Changing a nanobody against a YozE SAM-like protein

A tryptophan stands out on this target's binding site, its broad ring in the company of aspartates, glutamines and a set of hydrophobic side chains carried mostly on helices. The target is a YozE SAM-like domain-containing protein from Sphingomonadales, possibly just one domain of it, and the binder is a nanobody.

Target sequence: MPDTNDPESYLRKREPFGRWLIAQRDRGDWVDDLANAARGDRTFPKDGDPEAVRAHLRAQQADGDVFQAVDDAETDWLSY

Starting nanobody: EVQLVESGGGLVQPGGSLRLSCAASGFTFSNNLMSWVRQAPGKGLEWIGRISLKGGTYYNPSLQSLVTISRDNSKNTLYLQMNSLRAEDTATYYCARHDFIKANIFDYWGQGTTVTVSS

Backbone model:
Amino acid sequence: MPDTNDPESYLRKREPFGRWLIAQRDRGDWVDDLANAARGDRTFPKDGDPEAVRAHLRAQQADGDVFQAVDDAETDWLSY
Amino acid sequence: EVQLVESGGGLVQPGGSLRLSCAASGFTFSNNLMSWVRQAPGKGLEWIGRISLKGGTYYNPSLQSLVTISRDNSKNTLYLQMNSLRAEDTATYYCARHDFIKANIFDYWGQGTTVTVSS
């Protein structure tokens, strides 16, 4: 959480979704499972937006239910 | 720490039925796509089917009429029901966990349970 007295922290661009996602852990939901798999995937689009991640999952033939984990992660990332 | 343990194999007569179980531990079973795979003696691996996180199934078309995959997420257990067994169904049966992203890759396997169909 950006809880700092540094004013520039509030002016920074939002971290790319892919990089934010691979840093997720200990949430207690299936975004943890997605993040863990993404960390082990050398082709994961770390600098990509949510649609780049969805395109990657489609290319990897990920199960349809997995896309809900992306939706959940995107919701939290947008509130970040 | 991830473990998959198959059970329920044995000798069965042609035309018979058998239910295999796979006990899972060391991971969140309900969040994982799971498959059954078999290997007949001296043959390659044959994919049987998969079951999604919420219970949707997809089967090898050549086996579709003979098998049913189910899961009980409260018991961390995957099941394979086989009916109308024939000699060619003699094999070692494995449960396997799919990679969460790369669905055509299995990242963990059980040791297998052997089914012998013989008169």

Every structure and outcome here reflects how a structure prediction model sees the interface, and none was measured in a lab. Numbering runs sequentially along each chain and follows no antibody scheme.

At the start, the nanobody's first binding loop, CDR1, sets Asn31 against the target's Trp30 and Asp33. CDR2 gathers around the target's Asp65, while CDR3 covers the hydrophobic patch around Leu34 and Ala37. Each variant is made from the running best and compared with it.

The first variant changes serine 52 to lysine, leucine 53 to glutamate and phenylalanine 100 to tyrosine, and it is predicted to bind worse. Ser52 and Leu53 originally meet the target's Asp65, and Phe100 lies on the hydrophobic patch. The variant cannot be placed reliably, and no single change can be blamed. The starting design stays.

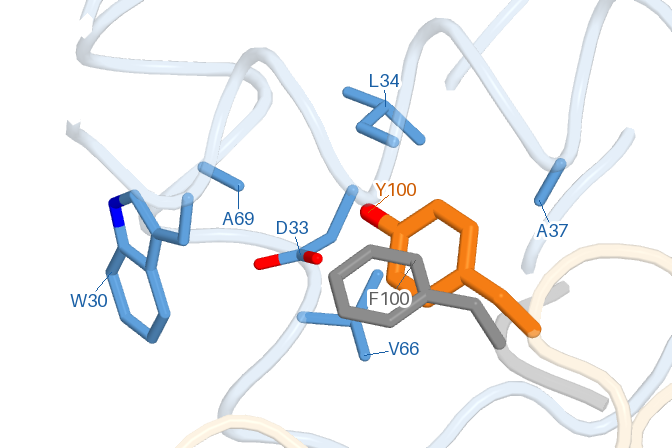
Phenylalanine 100 to tyrosine, overlaid on the earlier pose, with the old side chain gray, the new one orange and target residues including Leu34, Ala37 and Val66 blue. The close-ups each come from a single predicted structure, whose polar contacts are dashed; the discussion ignores those that don't recur across predictions.

Changing leucine 53 to methionine is favored by the calculation. Leucine rests on the target's Trp30 and Asp65, while the more flexible methionine rests only on Asp65 here, so the contacts do not explain the gain. Met53 is carried forward.

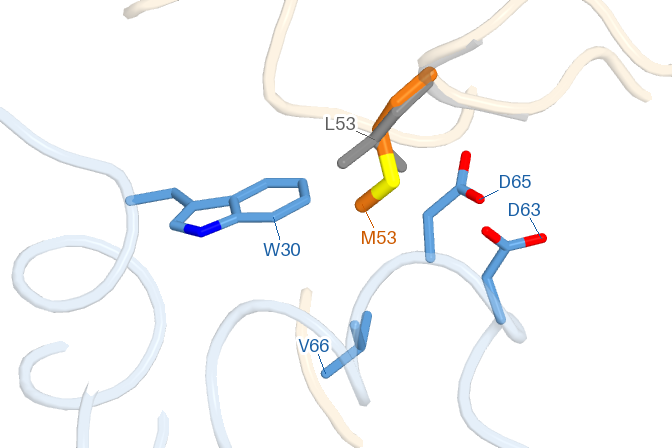
Leucine 53 to methionine, with the target's Trp30, Asp63, Asp65 and Val66.

With leucine 33 to aspartate, computed binding goes down sharply. The nanobody's Leu33 lies against the target's Asp63, and the variant has no dependable pose. Repulsion between neighboring negative charges is a likely cause.

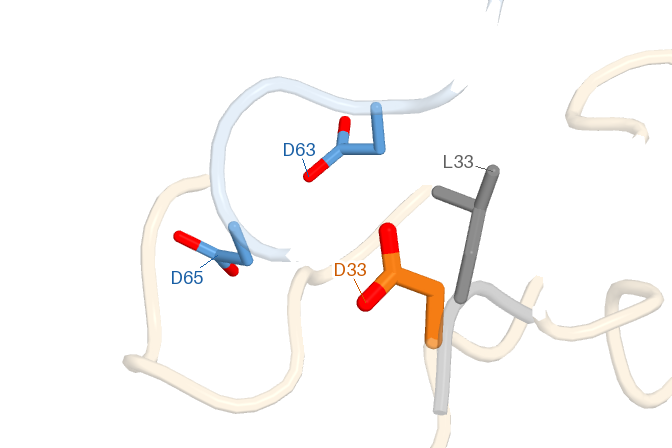
Leucine 33 to aspartate, near the target's Asp63 and Asp65.

Next comes alanine 103 to valine, which is predicted to bind far better. Alanine touches the target's Ala62 and makes a backbone hydrogen bond with Gln60, whereas valine leans on Gln61. Elsewhere, the nanobody's Arg50 gains a salt bridge and Ser52 a hydrogen bond to the target's Asp63, and Lys54 reaches the target's Trp30. The branched side chain may settle the whole nanobody a little differently. This becomes the running best.

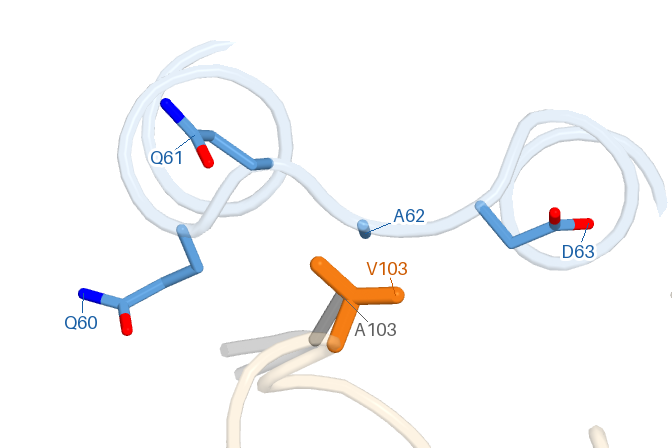
Alanine 103 to valine, beside the target's Gln60, Gln61, Ala62 and Asp63.

Combining lysine 54 to arginine, histidine 98 to asparagine and isoleucine 101 to tyrosine sends computed binding up by a large margin. Arg54 keeps lysine's contacts, adds a salt bridge to the target's Asp65 and reaches Gln68. Tyr101 covers the target's Leu34, Ala37, Leu57 and Gln60 as isoleucine does, extends to Ala38 and Val66, and hydrogen bonds to Asp41. A ring with a polar tip suits a greasy patch bordered by an acid. Position 98 has no lasting contact either way. The credit cannot be divided, and all three changes are kept.

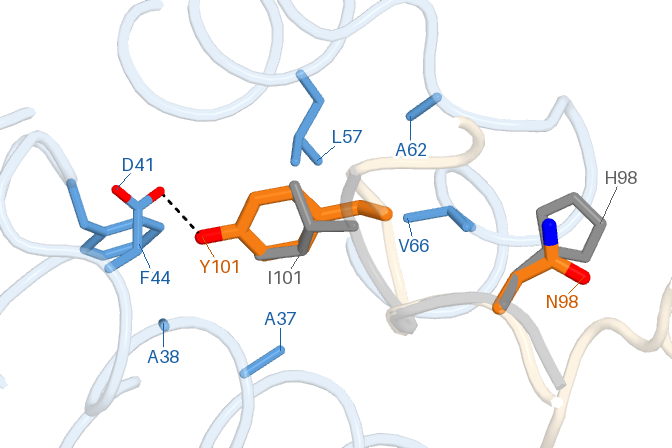
Isoleucine 101 to tyrosine and histidine 98 to asparagine, with target residues including Ala37, Asp41, Phe44 and Leu57.

Lysine 102 to isoleucine is strongly disfavored by the calculation. Lysine forms a salt bridge with the target's Asp41 and lies along Gln60, while isoleucine only grazes Gln60. The nanobody's Tyr101 also slips off the target's Leu34. Losing the charge pair probably accounts for much of the cost.

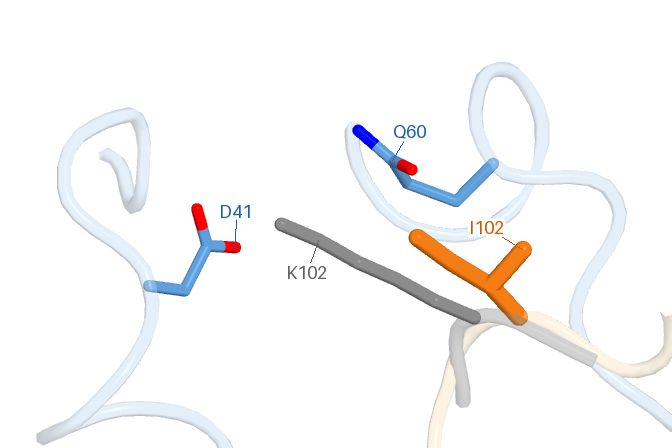
Lysine 102 to isoleucine, with the target's Asp41 and Gln60.

The variant with serine 52 to arginine is predicted to bind far worse. It trades serine's hydrogen bond to the target's Asp63 for salt bridges with Asp63 and Asp65, which looks attractive. However, the nanobody's Arg54 loses its own bridge to Asp65 and its packing there and on Gln68. The new arginine seems to displace a well-placed neighbor.

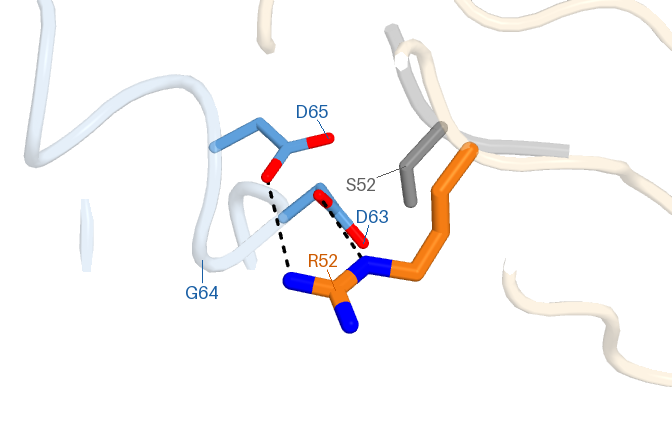
Serine 52 to arginine, with the target's Asp63, Gly64 and Asp65.

Changing tyrosine 58 to asparagine leaves computed binding about the same. Tyrosine only brushes the target's Asp63, and asparagine makes no consistent contact. The nanobody's Ser52 switches its hydrogen bond from Asp63 to Asp65 and Arg50 loses its salt bridge, suggesting some freedom in this network. The running best keeps Tyr58.

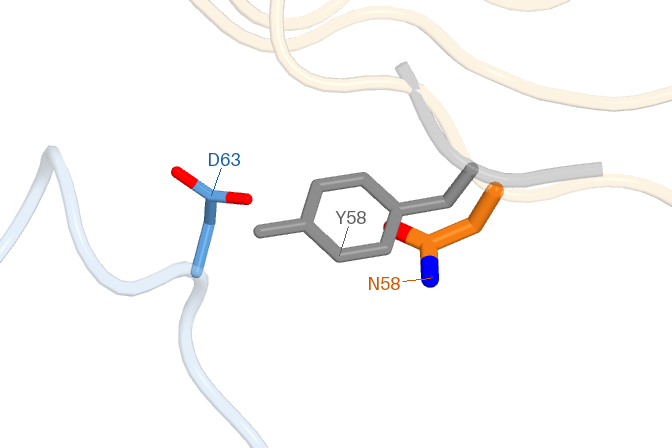
Tyrosine 58 to asparagine, near the target's Asp63.

For tyrosine 101 to asparagine, computed binding drops steeply. In place of the ring's broad coverage and its hydrogen bond to the target's Asp41, asparagine offers only packing on Leu57 and a backbone hydrogen bond with Ala62. The nanobody's Arg54 and Lys102 lose their salt bridges too. Asparagine appears too small and polar for this patch.

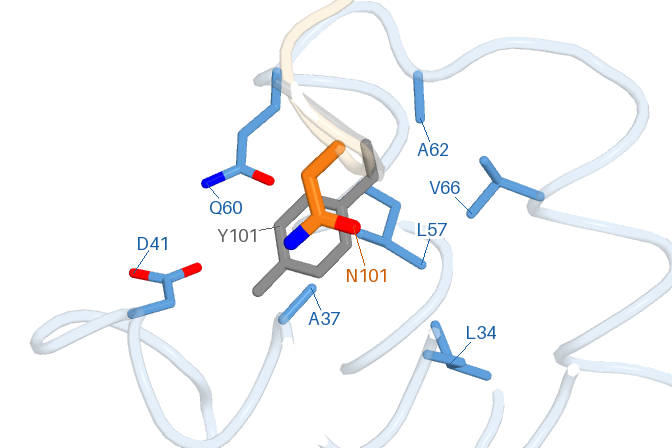
Tyrosine 101 to asparagine, with target residues including Leu34, Asp41, Leu57 and Ala62.

Lysine 102 to histidine is predicted to bind much worse. Histidine still lies on the target's Gln60 and even hydrogen bonds to it, but the Asp41 salt bridge is gone, as is the contact between the nanobody's Tyr101 and the target's Leu34. Being shorter and mostly neutral, histidine seems unable to stand in for a long, charged side chain.

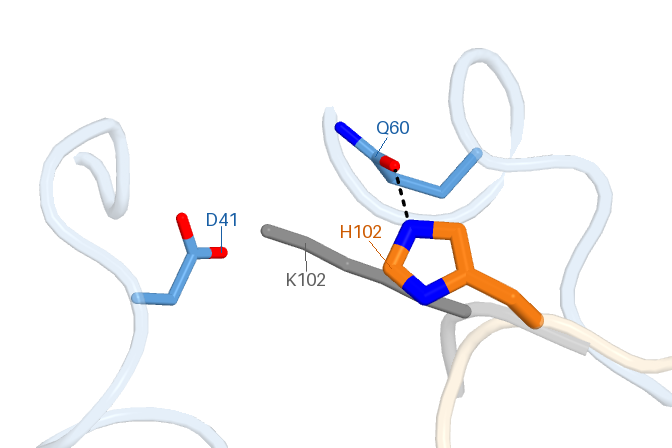
Lysine 102 to histidine, with the target's Asp41 and Gln60.

Together, arginine 50 to lysine, serine 52 to histidine and lysine 102 to serine are heavily disfavored. The original residues bond with the target's Asp63 and Asp41, and the variant finds no convincing position. Removing Lys102 is costly in other variants, though its share here is unknown.

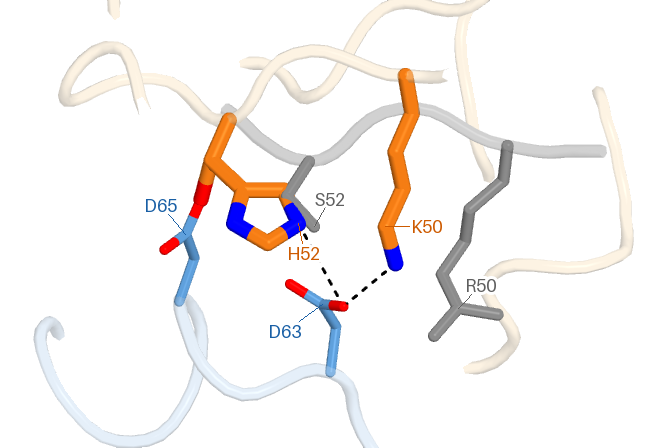
Serine 52 to histidine and arginine 50 to lysine, with the target's Asp63 and Asp65.

With tyrosine 101 to histidine, computed binding falls a long way. Tyrosine spans the target from Leu34 to Asp41, while the histidine variant's placement is too uncertain to read contacts from. A ring alone is apparently not enough, and size and hydrophobic surface probably matter.

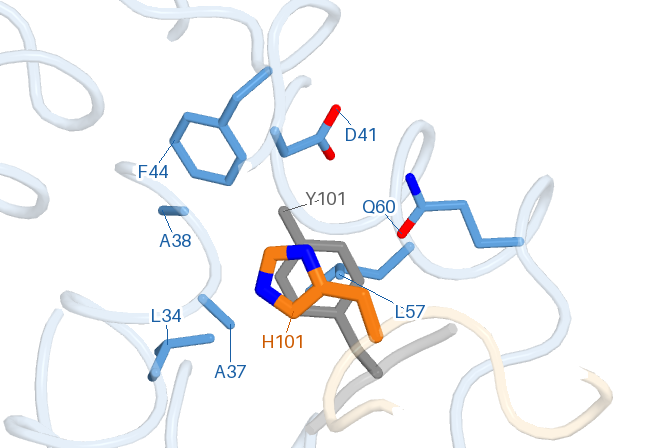
Tyrosine 101 to histidine, with target residues including Leu34, Ala38, Asp41 and Leu57.

Arginine 54 to leucine is predicted to bind far worse. Leucine retains the packing on the target's Trp30 and Asp65 and the backbone hydrogen bond, but gives up the Asp65 salt bridge and the reach to Gln68. Despite some new packing elsewhere, the nanobody's Lys102 also loses its bridge. Positive charge looks valuable at position 54.

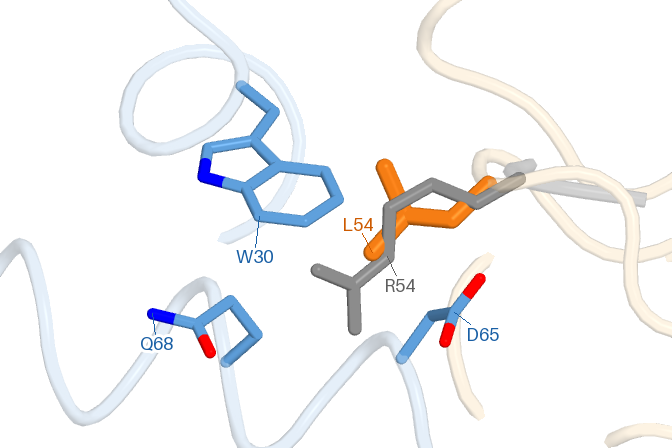
Arginine 54 to leucine, with the target's Trp30, Asp65 and Gln68.

Changing phenylalanine 100 to asparagine takes computed binding sharply down. The phenyl ring sits against the target's Asp33, Leu34, Ala37, Val66 and Ala69, and without it no reliable complex emerges. A small amide is presumably a poor cover for this largely nonpolar surface.

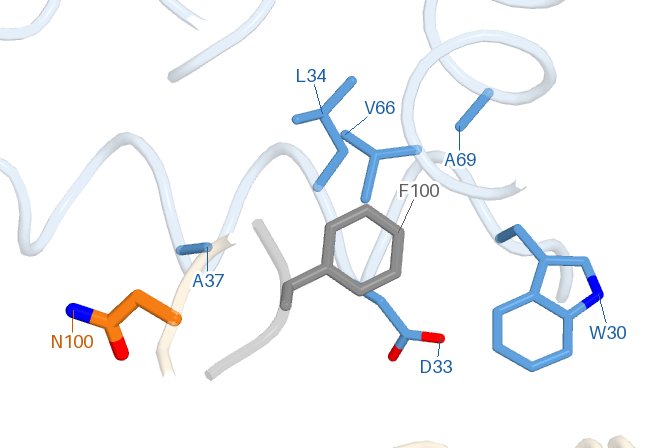
Phenylalanine 100 to asparagine, with target residues including Leu34, Ala37, Val66 and Ala69.

Leucine 33 to valine is disfavored by the calculation. Both side chains touch the target's Asp63, so the contacts leave the difference unexplained, although the shorter valine may fit less snugly.

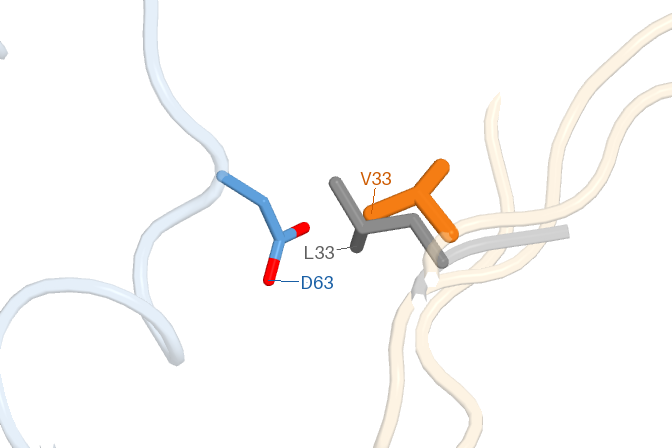
Leucine 33 to valine, beside the target's Asp63.

A variant carrying tyrosine 101 to proline, valine 103 to aspartate and asparagine 104 to aspartate is predicted to bind much worse. Beforehand, Tyr101 covers the hydrophobic patch, Val103 meets the target's Ala62 and Asn104 skims Gln61. Afterward the pose is uncertain. Losing the ring, constraining the backbone and adding acids near an acidic site could each contribute.

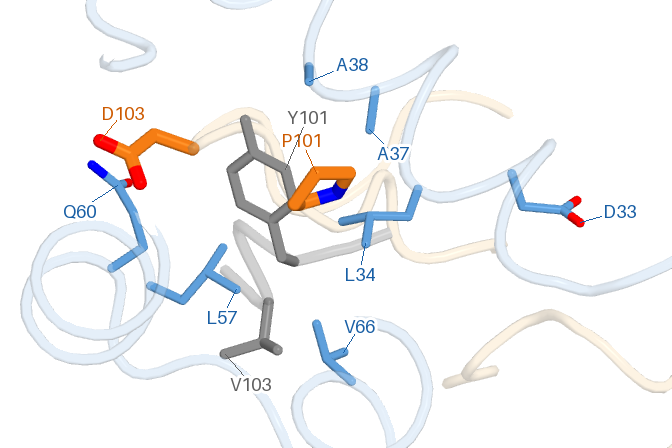
Tyrosine 101 to proline and valine 103 to aspartate, overlaid on the earlier pose, with target residues including Leu34, Ala37, Leu57 and Gln60.

With aspartate 99 to histidine, computed binding goes up. Aspartate has no stable contact, whereas histidine settles on the target's Ala37, taking that contact over from the nanobody's Phe100. Removing a negative charge near an acidic surface may also help. His99 joins the running best.

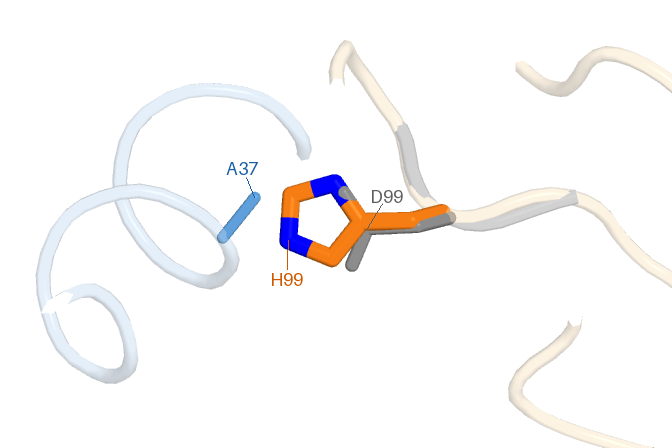
Aspartate 99 to histidine, with the target's Ala37.

Serine 52 to isoleucine, methionine 53 to asparagine and phenylalanine 100 to arginine, made together, are strongly disfavored. In the running best, these positions hydrogen bond to the target's Asp63, rest on Trp30 and Asp65, and cover the hydrophobic patch, respectively. The variant has no trustworthy pose. A charge on that patch is a plausible problem, but its effect is not isolated.

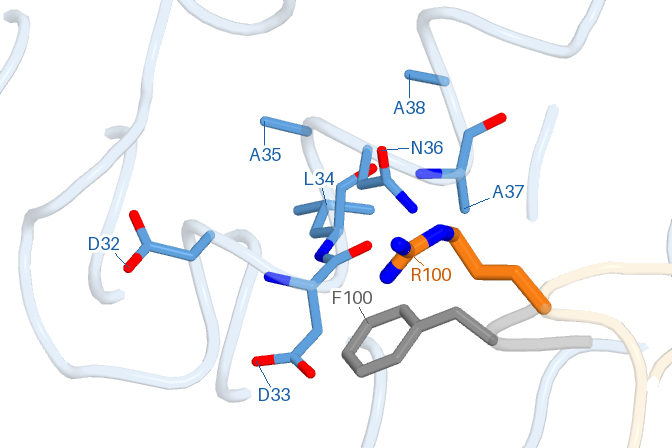
Phenylalanine 100 to arginine, overlaid on the earlier pose, with target residues including Asp33, Leu34 and Ala37.

The best design overall carries Met53, Arg54, Asn98, His99, Tyr101 and Val103. It is predicted to bind far better than the start, with a confidently modelled interface.

Final nanobody: EVQLVESGGGLVQPGGSLRLSCAASGFTFSNNLMSWVRQAPGKGLEWIGRISMRGGTYYNPSLQSLVTISRDNSKNTLYLQMNSLRAEDTATYYCARNHFYKVNIFDYWGQGTTVTVSS

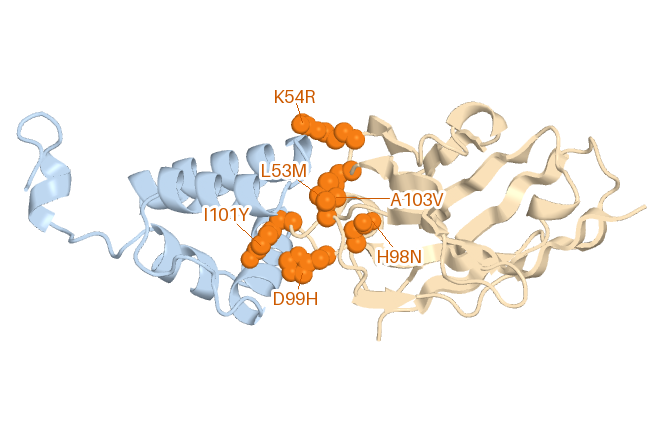
The final complex, with the target pale blue, the nanobody pale orange and the side chains that differ from the start as orange spheres.

The predictions favor a binder that covers this target's hydrophobic patch with large aromatic rings, Phe100 and Tyr101, and meets the surrounding acids with long positive side chains. Arg54 pairs with the target's Asp65 and Lys102 with its Asp41, while the bridge from Arg50 to the target's Asp63 seems more dispensable. In supporting positions on the nanobody, they favor leucine at 33, a small hydrogen-bonding serine at 52, methionine at 53, histidine at 99 and valine at 103. They argue against smaller polar residues at 100 or 101, neutral ones at 54 or 102, an acid at 33, and a bulky charge at 52 that competes with an existing salt bridge.